# Side-chain substitutions in a minibinder against adenylyl-sulfate kinase

The target was adenylyl-sulfate kinase from *Bacillus licheniformis*.

Target sequence: MVNKDIVWHEASITKREYHEKNQHKSSIIWLTGLSGSGKSTIANAAARELFAQGYQVTVLDGDNVRHGLNKDLGFSDEDRKENIRRIGEVAKLFVEQGTIVITAFISPFKEDRGLVRQLVEEDEFHEVYVKCDLATCEERDPKGLYKKARNGEIPFFTGIDSPYEEPETPELVLDTGAHNREECKNQLVQYVKDQTK

Starting binder sequence: QNHETLEELQERLRRLVEQLERLREFTQSEEFIAAAEEHIRNGRRAIAEGDAAELRSVIRNAQWFIAVLSEQIIKEAAQ

Here is the predicted structure of the unmutated complex.
């Protein structure tokens, strides 16, 4: 059912007015990377620091979204597509309200990340690749994941095919092999501050 | 661009089904166990009966769910 009478309406308070009040622009900061790469830890740490510095920032948390907005969705291919669509539209609404939105959703497919990129202006989507060299991340094991795998609590993920499609042109790469989590967080914070001036 | 044969697609999906069977054993969530079982059933059916288009679709869905289930397993272990 297509309703030709539905028209996009400018809000009474515009995005520009929010930017002026907030003294920064707004964007989607989309963290992507392998399971266990530290995406969520880095996202939350960066958000906390930006918040402490007076930024209007939020983190879209996958568990919270699943318990609320997306609680009706399961794990089919159709549910995956709808999940990404809803997350993108919510992130867009936050951007229109002048908020910097940081996400660390599981998003292995370039096509899905690309659909979200298309929802906002060119300078309002920043793909942040949290790069995790397997050998280096095994050595550091900051969450004890390899210890737990050796104890049989979780599987050895080296034997599990990853569907992850590495970004071709990410706006930022956070190399967790070259930098610790605090350093990666600092890089992200500085990048966001630079891009939202 | 990857132009896989029907047999290559079937073998890829067979491997993904085997991985789902292994991963299923590591979650305590009834919801994730049921979802894994559904993906396994769909995978086995597509291997037996599916054309290339169906195989590509079921492979994509299995890959997606493996990523989701892996993250859930890691989260449960961190509790």
């Amino acid at each position: 059912m297509v309703n030709k009478d539905i028209v996009w309406h400018e809000a009474s308070i515009t995005k520009r007015e929010y930017h002026e009040k907030n003294q920064h622009k707004s964007s989607i900061i989309w963290l992507t990377g392998l399971s266990g790469s530290g995406k969520s830890t880095i996202a939350n740490a960066a958000a906390r620091e930006l918040f402490a510095q007076g930024y209007q920032v939020t983190v879209l948390d996958g568990d919270n979204v699943r318990h609320g907005l997306n609680k009706d969705l399961g794990f089919s291919d159709e549910d995956r597509k709808e999940n990404i669509r809803r997350i993108g539209e919510v992130a867009k609404l936050f951007v229109e309200q002048g908020t910097i939105v940081i996400t660390a959703f599981i998003s292995p497919f370039k096509e899905d990340r690309g659909l979200v990129r298309q929802l906002v202006e060119e300078d309002e989507f920043h793909e942040v690749y949290v790069k995790c060299d397997l050998a280096t991340c095994e050595e550091r094991d900051p969450k004890g994941l390899y210890k737990k795998a050796r104890n049989g609590e979780i599987p050895f993920f080296t034997g599990i095919d990853s569907p992850y499609e590495e970004p071709e042109t990410p706006e930022l790469v956070l190399d967790t092999g070259a930098h610790n989590r605090e350093e990666c967080k600092n890089q992200l914070v500085q990048y966001v501050k630079d891009q939202t001036k | 661009q990857n132009h896989e044969t029907l047999e290559e697609l079937q073998e890829r999906l067979r491997r993904l089904v085997e991985q789902l069977e292994r991963l299923r054993e590591f979650t305590q969530s009834e919801e994730f166990i049921a979802a894994a079982e559904e993906h396994i059933r769909n995978g086995r059916r597509a291997i037996a009966e599916g054309d290339a288009a169906e195989l590509r679709s079921v492979i994509r869905n299995a890959q997606w769910f493996i990523a989701v289930l892996s993250e859930q397993i890691i989260k449960e272990a961190a509790q």

All structures and effects on binding were predicted by a model, and are presumably fair estimates but not measurements.

1. E71R, in binder helix 3, ranked worse than the starting design, which remained the incumbent (the best so far). Glu71 had hydrogen-bonded to target Ser35. Arginine gave up that bond for a salt bridge with target Asp63, while binder Gln19 and Arg22 also lost hydrogen bonds. The new ion pair apparently did not compensate.

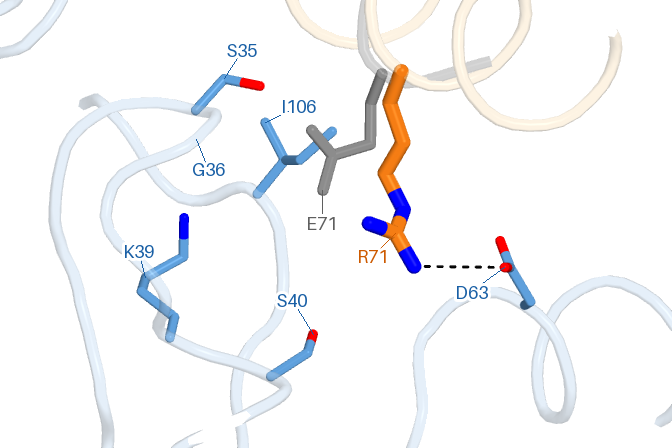
E71R among target residues including Ser35, Lys39 and Asp63, with the old side chain gray, the new one orange and the target's residues blue. Only one of the repeated predictions is pictured each time, with dashes for its possible hydrogen bonds; some don't hold up in repeat predictions, and the text doesn't count them.

2. With S70H, in helix 3, computed binding stayed about level, and serine was retained. Histidine kept the contact with target Phe157 and also reached Ser35, but binder Gln19 lost contacts with target Ile160 and Asp161, possibly offsetting the added packing.

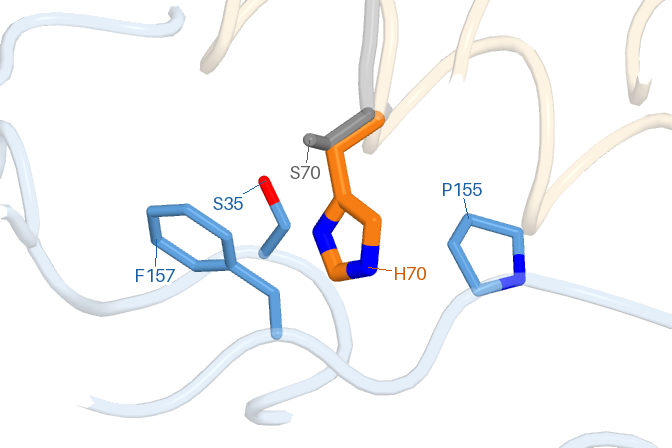
S70H beside target Ser35, Pro155 and Phe157.

3. I74F, in helix 3, gave a predicted gain and became the incumbent. Isoleucine had lain against target Ser35, Leu145 and Phe157; phenylalanine kept these neighbours and added Gly36 and Tyr146. The broad, flat ring probably filled this site better than a branched chain, outweighing contacts lost at binder Gln19.

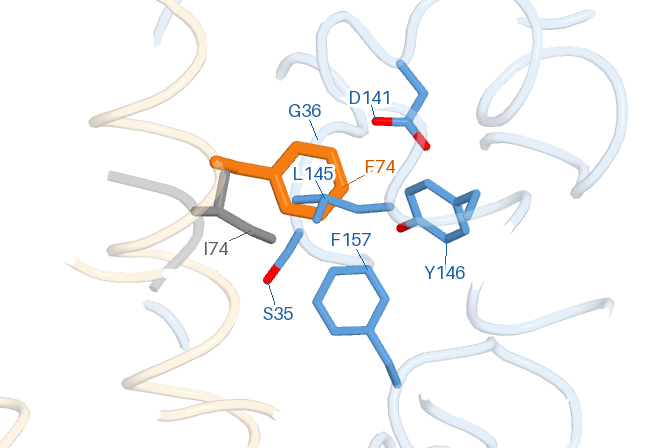
I74F with target Ser35, Gly36, Leu145, Tyr146 and Phe157.

4. Q19R/R60Y weakened the modelled interaction and was discarded. In helix 1, Arg19 exchanged glutamine's packing against target Pro155 for a hydrogen bond to its backbone and contact with Phe157. In helix 3, Tyr60 hydrogen-bonded to target Glu111, where arginine had formed salt bridges with Glu111 and Glu165. Losing that charge pairing was a plausible cause, although neither substitution was tested alone.

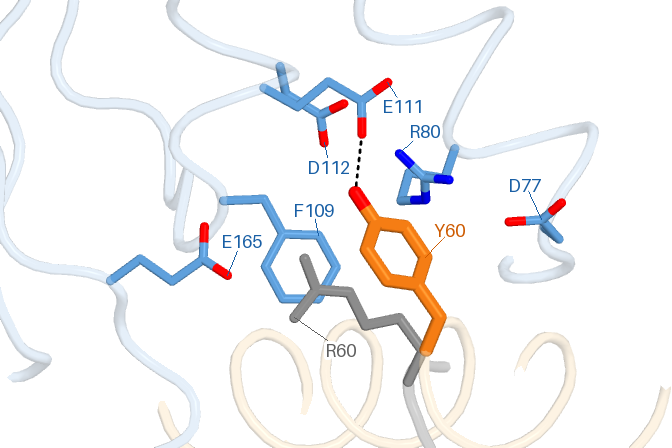
R60Y near target Arg80, Phe109, Glu111 and Glu165.

5. Computed binding went down with E71H, so the incumbent stood. Binder Glu71 had hydrogen-bonded to target Ser35 and by now also formed a salt bridge with Lys39. Histidine merely rested against target Ile106, suggesting that a largely neutral ring could not replace the carboxylate.

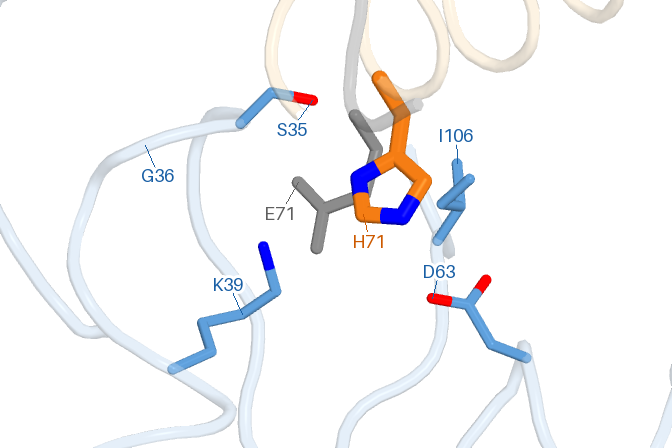
E71H alongside target Ser35, Lys39 and Ile106.

6. N61G, in helix 3, ranked better and was carried forward. Asparagine had packed against target Ser76 and Asp77 and hydrogen-bonded to the Asp77 backbone, whereas glycine only grazed this loop. The local contacts did not explain the gain. Removing the side chain may have let the binder settle differently, since its Leu23 and Ser70 now reached target Phe156 and its Gln19 bonded to the backbone of target Pro155.

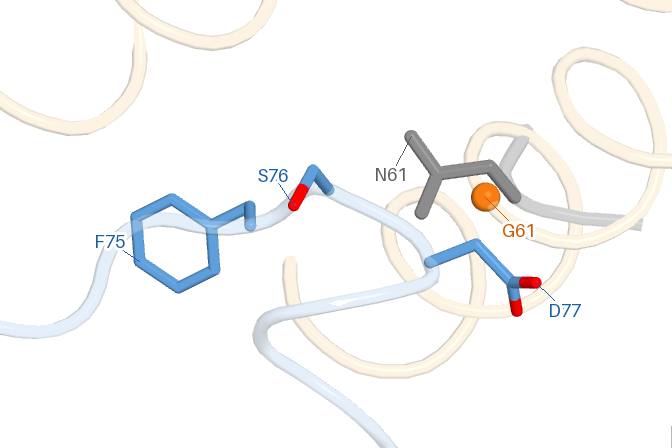
N61G opposite target Phe75, Ser76 and Asp77.

7. The modelled interaction grew stronger with Q19M/H39L, and both substitutions entered the incumbent. Met19 lay against target Phe157 in place of glutamine's contacts with Pro155. In helix 2, Leu39 only brushed target Phe75, whose backbone histidine had hydrogen-bonded. Elsewhere, binder Glu31 gained a hydrogen bond to target His67, and binder Trp64 reached target Asp79 and Asn83. Improved packing may have contributed, but neither substitution could be credited separately.

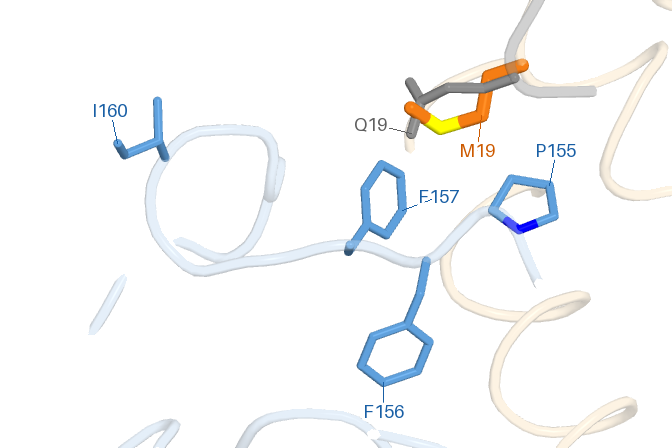
Q19M with target Pro155, Phe156, Phe157 and Ile160.

8. L39I left the ranking essentially unchanged and was not adopted. Both isomers made only marginal contact with target Phe75, so branching seemed unimportant here. Binder Phe32 lost its contact with the same ring at no evident cost.

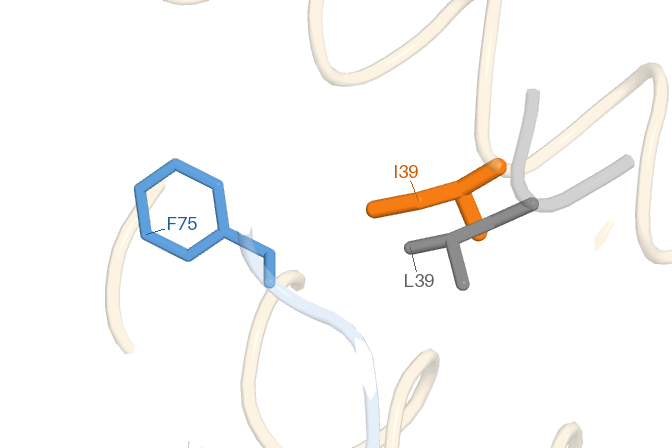
L39I next to target Phe75.

9. V68L, in helix 3, brought neither a predicted gain nor a loss, and valine stayed. Leucine kept the contact with target Ile106 and extended to Phe75, but binder Phe32 lost touch with that ring. One hydrophobic contact may simply have replaced another.

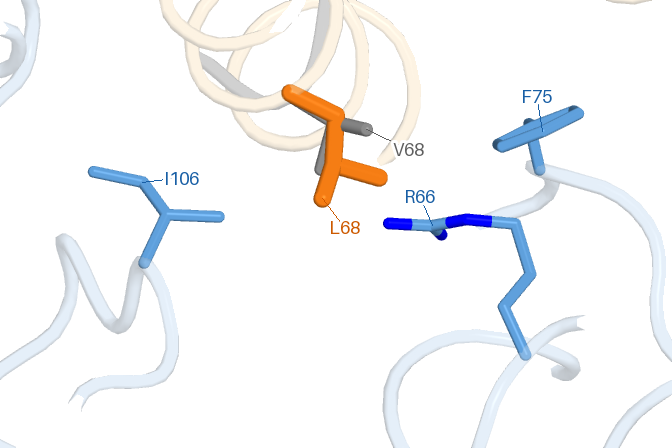
V68L among target Arg66, Phe75 and Ile106.

10. R60W/F74L produced a predicted loss and was set aside. Trp60 packed against target Asp77, Arg80 and Phe109 but lacked arginine's salt bridges to Glu111 and Glu165. Leu74 touched target Ser35 and Phe157, giving up the ring's contacts with Gly36, Leu145, Tyr146 and Phe156. Either the missing charge or the smaller side chain could have been responsible.

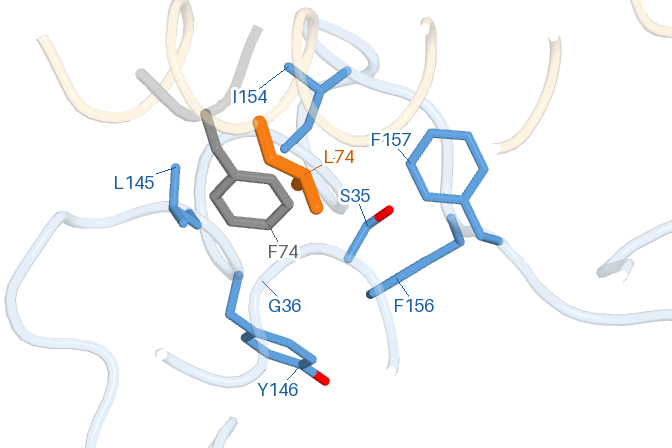
F74L with target Ser35, Gly36, Leu145, Tyr146, Phe156 and Phe157.

11. F32E/G61N ranked far worse, leaving the incumbent in place. Phe32, in binder helix 2, had packed against target Arg66 and Phe75; glutamate scarcely reached Arg66, and neighbouring binder Glu31 lost its bonds to target Arg66 and His67. Asn61 regained its earlier loop contacts, reversing the favourable substitution of round 6. That reversal and a charge placed near an aromatic surface probably both contributed, in unknown shares.

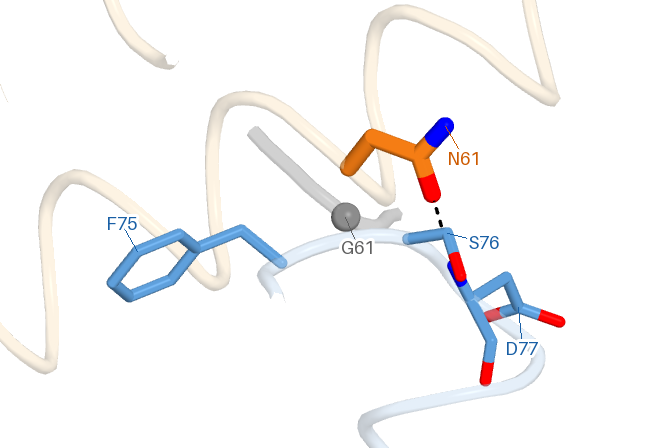
G61N beside target Phe75, Ser76 and Asp77.

12. Computed binding hardly moved with R22Y/S70L, and the pair was dropped. In helix 1, Tyr22 traded arginine's contact with target Pro155 for packing and a hydrogen bond at Lys148. Leu70 packed against target Ser35, Phe156 and Phe157, where serine had made little contact. Packing lost by binder Phe26, Phe32 and Phe74 may have cancelled these additions.

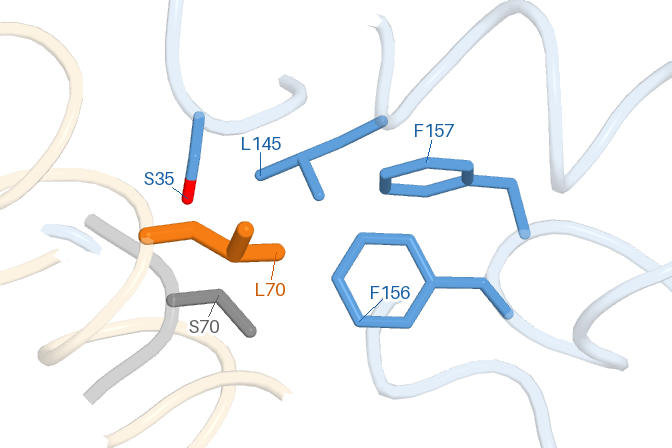
S70L near target Ser35, Leu145, Phe156 and Phe157.

13. S57L/R60A, both in helix 3, caused a large predicted loss and was rejected. Leu57, like serine, only skimmed target Asp77. Ala60 still touched Asp77 but lost arginine's packing against target Phe109 and its salt bridges to Glu111 and Glu165. Truncating Arg60 was the likelier cause, consistent with rounds 4 and 10, where aromatic replacements preserved the packing and the losses were smaller.

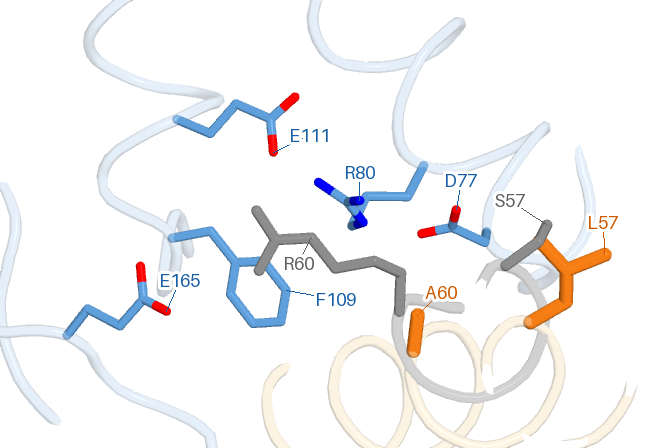
S57L/R60A with target Asp77, Phe109, Glu111 and Glu165.

14. I66F, in helix 3, ranked about level with the incumbent and was not kept. Its contact shifted from target Phe157 to Phe156, while other binder residues both gained and lost contacts. The larger side chain seemed to redistribute packing without improving it.

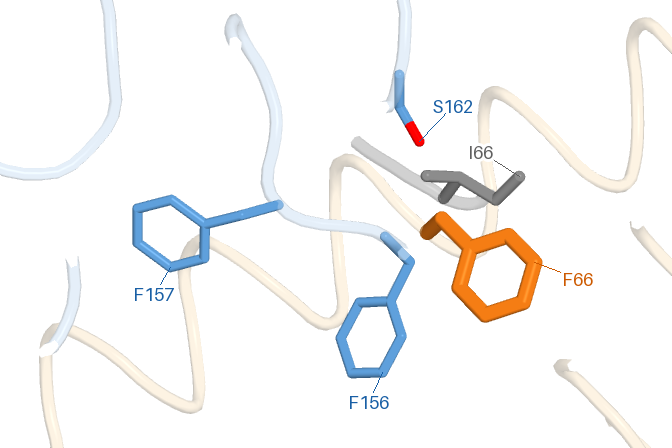
I66F alongside target Phe156, Phe157 and Ser162.

15. With E31L, in helix 2, the modelled interaction became weaker, and glutamate was retained. Glu31 had formed a salt bridge with target Arg66 and a hydrogen bond with His67. Leucine found no stable partner, and binder Phe32 also lost contact with Arg66. This polar patch appeared to favour a carboxylate over a hydrocarbon.

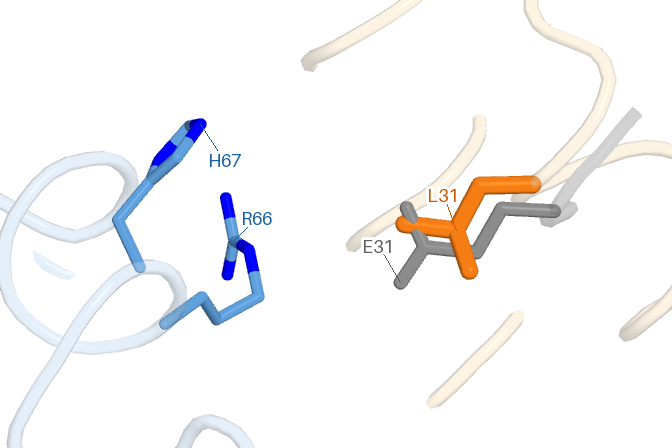
E31L opposite target Arg66 and His67.

16. E71K lowered computed binding and was discarded. Lysine preserved the packing against target Ile106 but lost the salt bridge to Lys39. Arginine, histidine and lysine had now each ranked below glutamate, pointing to the negative charge as the useful feature.

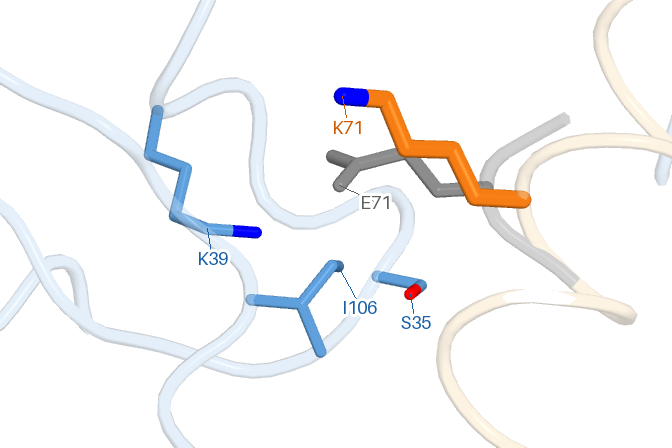
E71K with target Ser35, Lys39 and Ile106.

17. F74H made no appreciable difference to the ranking, so phenylalanine remained. Histidine held target Ser35 and Gly36 but lost Leu145, Tyr146 and Phe156, while binder Ala67 and Glu71 gained hydrogen bonds to target Ser35 and Gly36, respectively. These bonds may have compensated, or a flat ring against that loop may have been what mattered most.

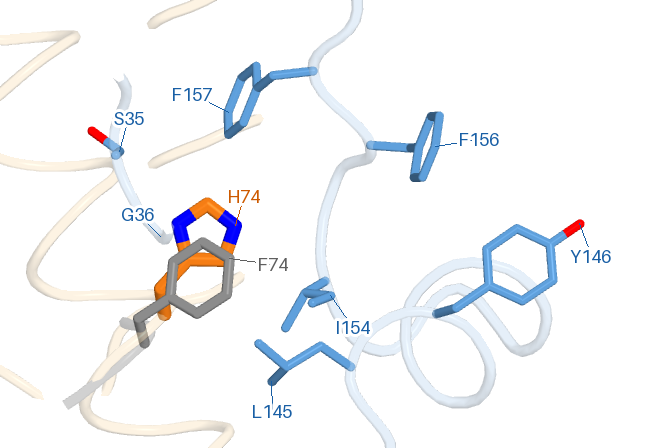
F74H among target Ser35, Gly36, Leu145, Tyr146 and Phe156.

18. The modelled interaction was about as strong with F32L, and the incumbent was unchanged. Leucine lost the contact with target Arg66 but kept Phe75, suggesting that a smaller hydrophobic side chain sufficed.

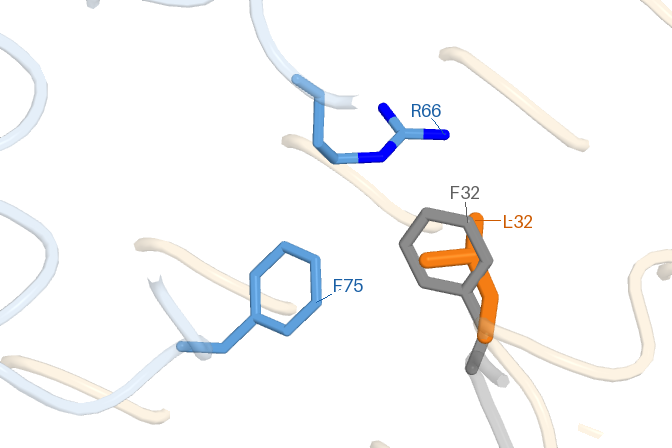
F32L beside target Arg66 and Phe75.

The best design overall was the incumbent from round 7, which carried Q19M/H39L/N61G/I74F. It ranked far better than the start, and its interface was predicted with confidence.

Final binder sequence: QNHETLEELQERLRRLVEMLERLREFTQSEEFIAAAEELIRNGRRAIAEGDAAELRSVIRGAQWFIAVLSEQIFKEAAQ

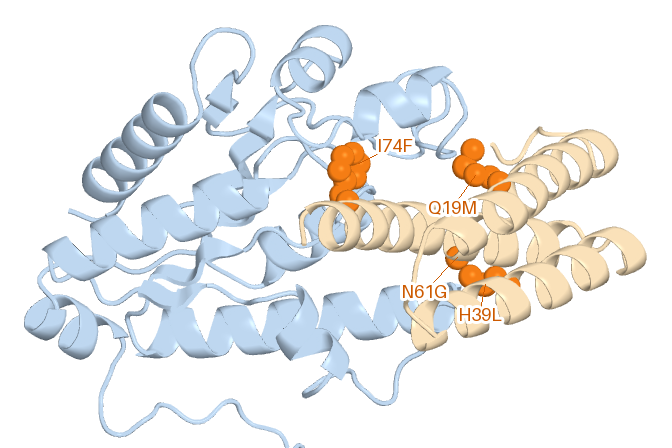
The whole final complex, with the target pale blue, the binder pale orange and the Q19M/H39L/N61G/I74F side chains as orange spheres.

Taken together, the predictions favoured charged binder residues matched to opposite charges on the target: Glu31 facing Arg66, Glu71 facing Lys39, and Arg60 facing Glu111 and Glu165. Single substitutions supported both binder glutamates, whereas the case for Arg60 rested on paired ones. The predictions also favoured a flat ring at binder position 74, against target Ser35 and Gly36, and glycine over asparagine at position 61. Binder Met19 and Leu39 were supported only as a pair, and position 32 accepted phenylalanine or leucine against target Phe75. Binder Trp64, lodged among target Phe75, Arg80 and Pro108, and binder Lys75, paired with target Asp63, also formed part of the interface but were never varied.

The predictions argued against neutralising or reversing the matched charges and, less certainly, against an acid at position 32. Extra bulk at binder positions 66, 68 and 70 was tolerated but brought no predicted gain.